# Substitutions in a minibinder against a bdelloid PARP catalytic domain-containing protein

The target was a PARP catalytic domain-containing protein from Bdelloidea.

Target sequence: MNGNGETLTRGDYPYRRPYGWKRYAIKVVGKYEDEAWLGSNNSPNEWPVSYHGTKHDAVNSIAQIRYDLTKQKRFAHGRGIYSTPDPNVAKQFAKSFTTDGQQYLVILQNRVNPKSLIKLSHEETGNGEYWISPDTADIRPYGVCIMKKS

Starting minibinder: MKESEMTFELNGKKETATIYQYPISKDAQILYVFFKGIEYILYQKDDQLEPLGKEEIPFELLLYVAVFVLNQ

Here is the predicted structure of the unmutated complex.
Amino acid sequence: MNGNGETLTRGDYPYRRPYGWKRYAIKVVGKYEDEAWLGSNNSPNEWPVSYHGTKHDAVNSIAQIRYDLTKQKRFAHGRGIYSTPDPNVAKQFAKSFTTDGQQYLVILQNRVNPKSLIKLSHEETGNGEYWISPDTADIRPYGVCIMKKS
Amino acid sequence: MKESEMTFELNGKKETATIYQYPISKDAQILYVFFKGIEYILYQKDDQLEPLGKEEIPFELLLYVAVFVLNQ
């Protein structure tokens, strides 16, 4: 029985760690108005964790570590920036890239504002749980997850 | 200090960057990344990869540096 019984939470939502991914932190201290949204102790202002697949959106424009709605290519369930609490769902939308002859996958790890968060169940999407942030201010990338494409 | 070259694809173009690894302790190093005449400096320790200096590293270049570190 390995790894599946975790009860970690962030911002009162289950936190699923990105098992199988190598995660690198993005420095965000001082980037936003405060750091209350960031943490691991379930404080009242803490934001839950989501993952974003980068395959068909404006990932190249987030080199400054922010999302841009004008570059999103798909709004199948309404306008917004789509993410998911499940890194395995995000993997389906991961951007692939090649360096030194080897392919890799990338997904972003975010904190999302729970006050504006729109949640779609697996039954609604047919493809796992989706989270939608209506405003770029409501989703903040704080990690990069990388995996070798097998 | 170790010098390596990294080849990758950026915006549909094949690109090359030079990476210098400068160990500062048993488990930490400074990376100097030269790409298109610009020097980017990063601190690396375990799972931390933190840009330093005044030049803000492009996100895609950061991804390729992260992969380079993963493969060391």

Every structure and binding effect described here was computed, and none was measured.

## Trial 1: p.Glu50Gln

The substitution removed a negative charge from the binder's fifth strand. Glu50 had no known partners, because the starting design could not be placed reliably on the target. In this binder, p.Glu50Gln left predicted binding about the same. The placement stayed uncertain, and the starting sequence remained the working design.

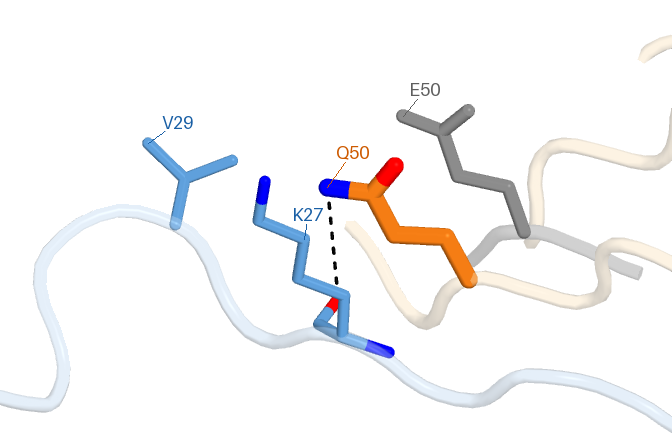
Binder p.Glu50Gln near target Lys27 and Val29, with the old side chain gray, the new one orange and target residues blue. Each close-up shows one of several predicted models, with close polar atoms joined by dashes; some don't hold up in repeat predictions, and the text doesn't count them.

## Trial 2: p.Glu9Arg and p.Phe59Lys

Positive charges replaced Glu9 in the binder's first strand and Phe59 in its helix, neither with established contacts. The predicted change in binding was a decrease. With neither version reliably placed, contacts could not explain it.

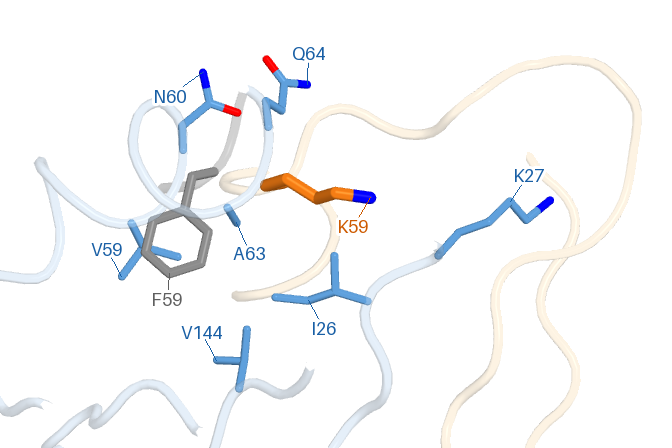
Binder p.Phe59Lys near target Val59, Asn60 and Ala63.

## Trial 3: p.Glu9Asp and p.Asn11Ala

Binder Glu9 and the loop residue Asn11, both without known partners, were shortened. The pair's predicted effect was to leave binding roughly as it was. No dependable binding position emerged.

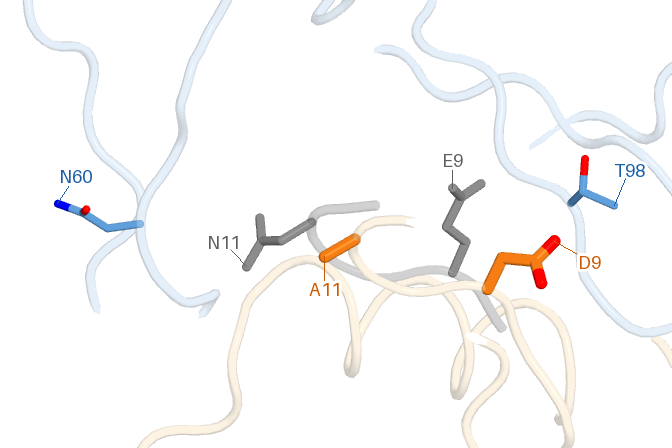
Binder p.Glu9Asp and p.Asn11Ala with target Asn60 and Thr98.

## Trial 4: p.Tyr64His

A smaller ring replaced Tyr64 in the binder's helix, where contacts were still undefined. Compared with the working design, the variant ranked far higher for predicted binding.

The binder now took a well-defined position. His64 packed against target Phe97 and hydrogen-bonded to Thr99 and the backbone of Thr98. Histidine's compact ring and polar nitrogens probably suited this spot better than the longer tyrosine. The variant became the working design.

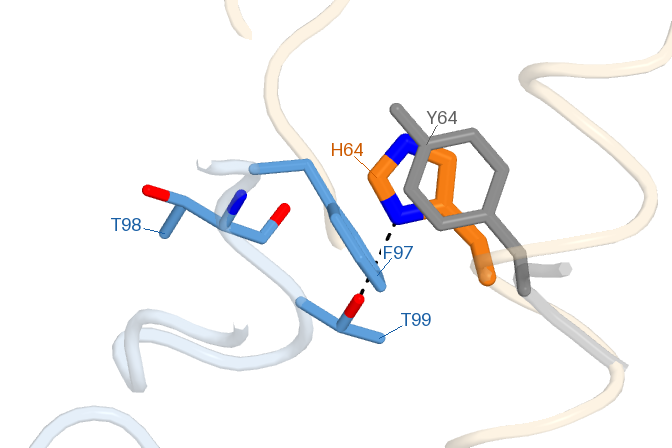
Binder p.Tyr64His beside target Phe97, Thr98 and Thr99.

## Trial 5: p.Asp46Ser and p.Asp47Arg

In a binder loop, Asp46 had no lasting target contact, while Asp47 shared a backbone hydrogen bond with target Ala25. After the substitutions, predicted binding remained comparable.

Arg47 kept that bond and packed against target Lys22 and Tyr24, which binder Ser46 brushed and Leu49 now also met. Repulsion between Arg47 and Lys22 may have offset the added packing. The pair was not kept.

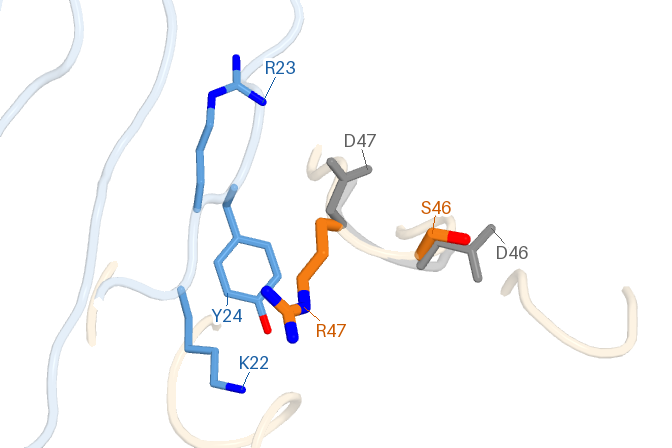
Binder p.Asp46Ser and p.Asp47Arg near target Lys22, Arg23 and Tyr24.

## Trial 6: p.Phe59Gln

Binder Phe59 nestled among target Val59, Asn60, Ser61, Ile62, Ile65 and Leu108. Modelling estimated that p.Phe59Gln greatly diminished binding.

The complex lost its defined arrangement. Polar glutamine probably could not replace a large ring in this mostly hydrophobic patch, a reading consistent with the earlier lysine variant.

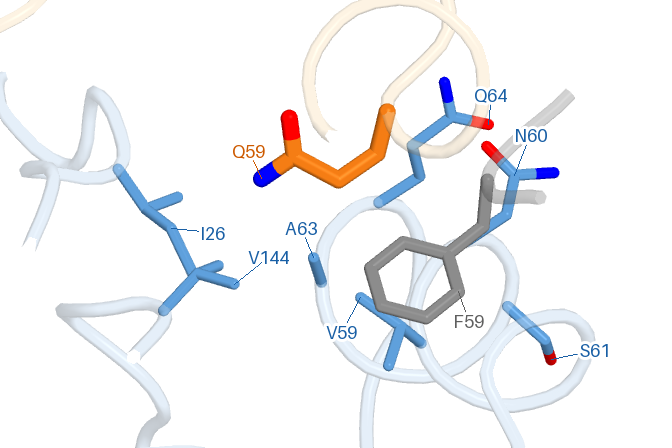
Binder p.Phe59Gln near target Val59, Asn60 and Ser61.

## Trial 7: p.Met6His and p.Phe8Leu

On the binder's first strand, Met6 rested against target Thr99, and Phe8 grazed Thr98, Thr99 and Asp100. In this binder, the substitutions hardly altered predicted binding.

His6 packed against and hydrogen-bonded to target Asp100, while Leu8 stayed peripheral. Binder His64 gained packing with Thr99 but lost its bond to Thr98, and binder Thr7 lost one to Asp100. These changes apparently balanced, and the working design stood.

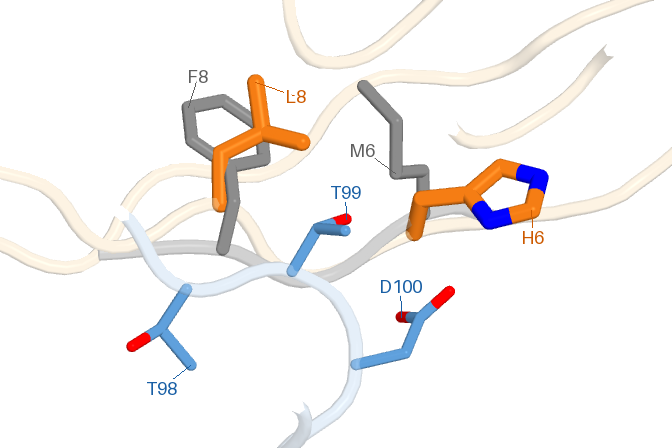
Binder p.Met6His and p.Phe8Leu beside target Thr98, Thr99 and Asp100.

## Trial 8: p.Thr7Lys and p.His64Tyr

Binder Thr7 hydrogen-bonded to target Asp100 through both backbone and side chain, and His64 engaged target Phe97, Thr98 and Thr99. The computed change in binding was a steep decrease.

The binder could no longer be placed reliably. Restoring tyrosine undid the substitution that had first settled the complex, which could account for the loss, so lysine's share was unclear.

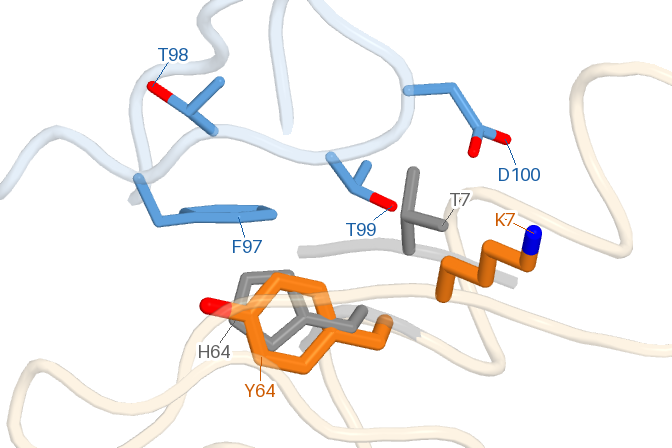
Binder p.Thr7Lys and p.His64Tyr with target Phe97, Thr98, Thr99 and Asp100.

## Trial 9: p.Glu9Ile and p.Gln48Val

Binder Glu9 packed against target Thr98 and paired with its backbone. Gln48, in the fifth strand, had no steady partner. The predicted effect of these substitutions was to strengthen binding.

Ile9 kept the same contacts, Val48 still had none, and binder Asp47 gained a salt bridge to target Arg23. Both new residues are beta-branched and may have steadied their strands, though neither was tested alone. Both entered the working design.

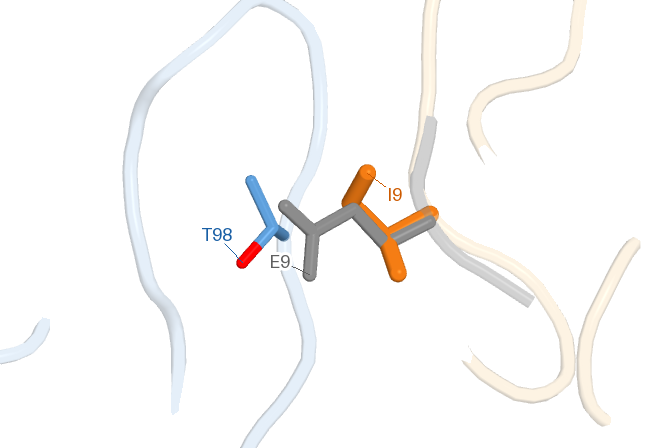
Binder p.Glu9Ile beside target Thr98.

## Trial 10: p.Ile9Met and p.Glu60Arg

Binder Ile9 lay against target Thr98, and Glu60 in the helix formed a salt bridge with target Lys95. Set against the working design, the variant ranked far lower for predicted binding.

No reliable placement remained. Arginine probably turned attraction to Lys95 into repulsion, although methionine may also have contributed.

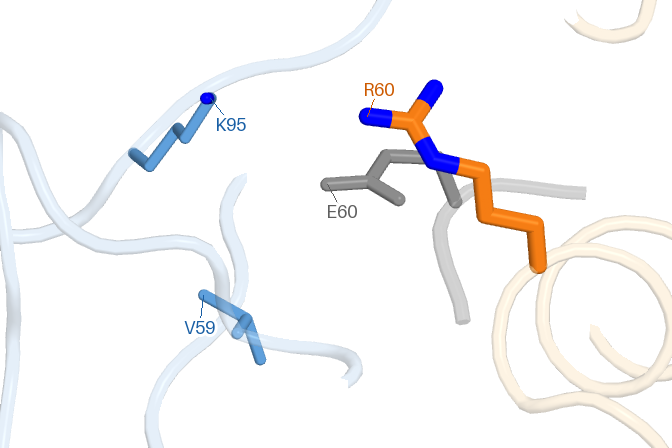
Binder p.Glu60Arg near target Val59 and Lys95.

## Trial 11: p.Thr7Asp and p.Ile57Leu

Binder Thr7 held target Asp100 through hydrogen bonds, while the loop residue Ile57 only skimmed target Ser61. Predicted binding deteriorated sharply after the substitutions.

The binder shifted. Asp7 had no stable contact, Leu57 grazed target Gln64, and binder Met6 and Ile9 let go of Thr99 and Thr98. Binder Asp47 and Leu49 gained backbone bonds to target Arg23, and Leu49 met Tyr24. Losing threonine's hydroxyl, perhaps compounded by repulsion from Asp100, may have released the first strand.

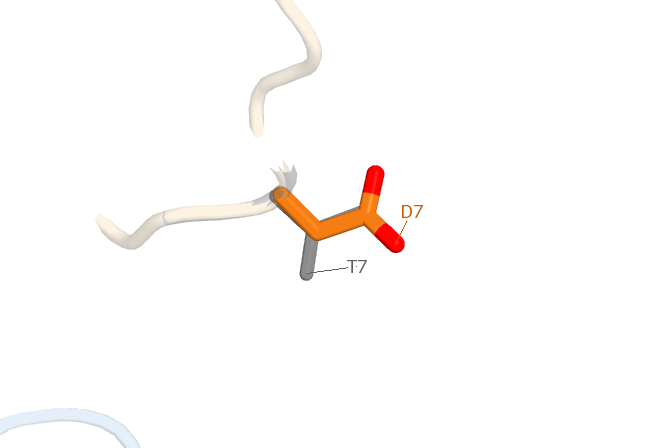
Binder p.Thr7Asp, with the old binder laid onto the new pose and no target residue close enough to draw.

## Trial 12: p.Phe8Tyr and p.Leu62Met

Binder Phe8 lightly touched target Thr98 and Thr99, and Leu62 in the helix packed against target Ile62. Modelling estimated that the pair diminished binding.

Tyr8 remained marginal, while Met62 made no lasting contact. The flexible methionine's failure to hold Ile62 seemed the likelier cause, though it was not isolated.

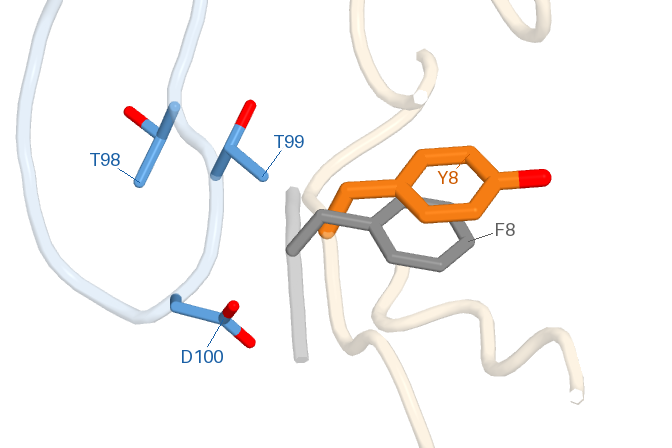
Binder p.Phe8Tyr near target Thr98, Thr99 and Asp100.

## Trial 13: p.Leu63Tyr and p.Val67Ile

Along the binder's helix, Leu63 packed against target Phe97 and Val106, and Val67 against Phe97, Thr99 and Tyr104. In this binder, the substitutions greatly reduced predicted binding.

The complex became ill-defined. Both replacements were larger, so either or both may have crowded a closely fitted surface.

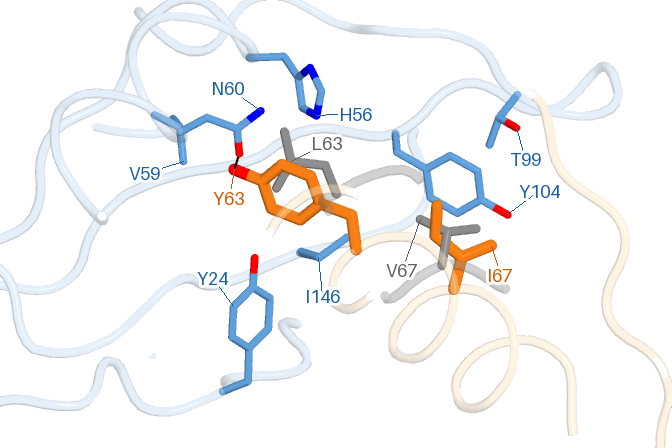
Binder p.Leu63Tyr and p.Val67Ile near target Val59, Thr99 and Tyr104.

## Trial 14: p.Thr7His and p.Ile57Leu

Binder Thr7, bonded to target Asp100, became histidine, and Ile57, at the edge of target Ser61, again became leucine. The predicted change in binding was a large decrease.

The binder had no dependable position. Histidine may not have reproduced threonine's short hydrogen bond, but Leu57, shared with trial 11, could not be ruled out.

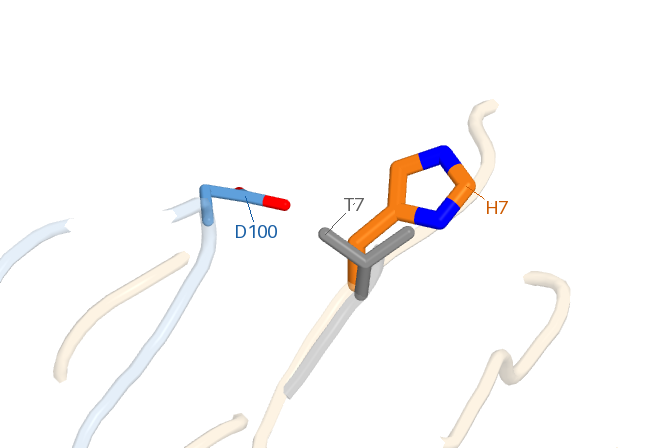
Binder p.Thr7His near target Asp100, with the variant laid onto the earlier design's pose.

## Trial 15: p.Glu5Lys and p.Leu62Phe

Binder Glu5, on the first strand, just reached target Asp100, and Leu62 leaned on target Ile62. The predicted effect of the pair was to strengthen binding considerably.

Lys5 and Phe62 kept those same partners, and binder Leu49 gained packing with target Tyr24. A broad, rigid ring may have covered Ile62 better, and lysine may have eased repulsion near Asp100, but their contributions could not be separated. Both joined the working design.

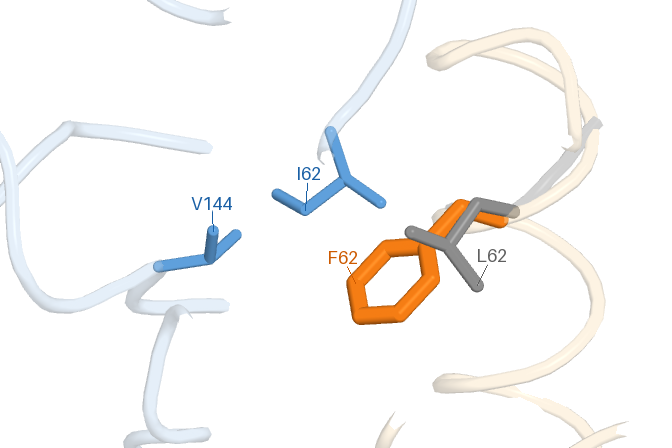
Binder p.Leu62Phe near target Ile62 and Val144.

## Trial 16: p.Thr7Arg and p.Ala66Ile

Binder Thr7 was bonded to target Asp100, while Ala66 in the helix packed against target Tyr24 and hydrogen-bonded to it through its own backbone. Compared with the working design, the variant ranked far lower for predicted binding.

Arg7 kept only its backbone bonds. Ile66 packed against target Tyr24, Val144 and Ile146 but lost the hydrogen bond. Binder Leu70 gained contact with Tyr24, while Leu49 lost it and Asp47 lost its salt bridge to Arg23. The added bulk plausibly disturbed this region, with the missing threonine hydroxyl another possible cost.

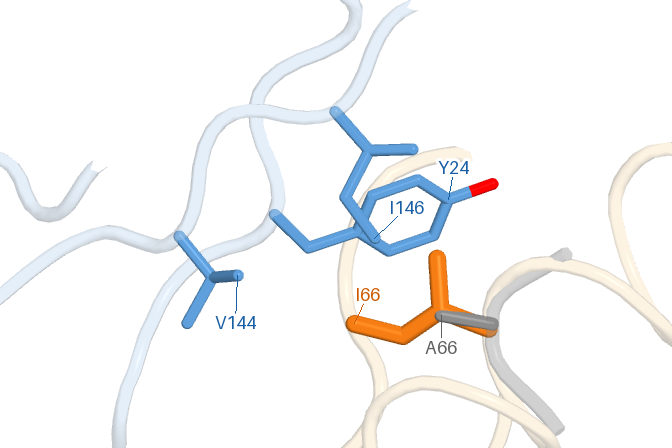
Binder p.Ala66Ile among target Tyr24, Val144 and Ile146.

## The final design

The best design came from trial 15 and carried p.Glu5Lys, p.Glu9Ile, p.Gln48Val, p.Leu62Phe and p.Tyr64His. It had a confidently modelled interface and ranked far above the start for predicted binding.

Final sequence: MKESKMTFILNGKKETATIYQYPISKDAQILYVFFKGIEYILYQKDDVLEPLGKEEIPFELFLHVAVFVLNQ

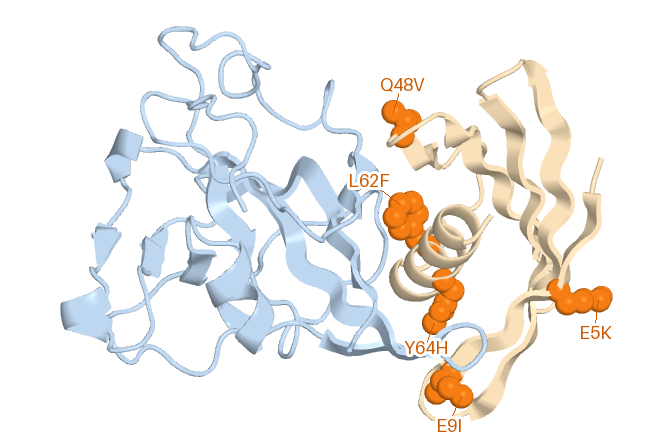
The final complex, with the target pale blue, the binder pale orange and side chains that differ from the start as orange spheres.

## What the predictions favor

The predictions favored a binder helix with closely fitted hydrophobic side chains: Phe59 and Phe62 around target Ile62, Leu63 and Val67 against target Phe97, and a small Ala66 at target Tyr24. The clearest single-substitution evidence supported histidine over tyrosine at binder position 64 and phenylalanine over glutamine at 59.

They also favored a first strand paired with the target backbone, with Ile9 at target Thr98 and the small, polar Thr7 at target Asp100. Every variant replacing Thr7 fared far worse, although each carried a second substitution. Binder Asp47, Glu50 and Glu60 complemented target Arg23, Lys27 and Lys95, respectively, though a variant lacking Asp47 ranked about the same.

With the caveat that most evidence came from paired substitutions, the predictions argued against polar residues at binder position 59, positive charge at 60, methionine at 62, and extra bulk at 63, 66 and 67.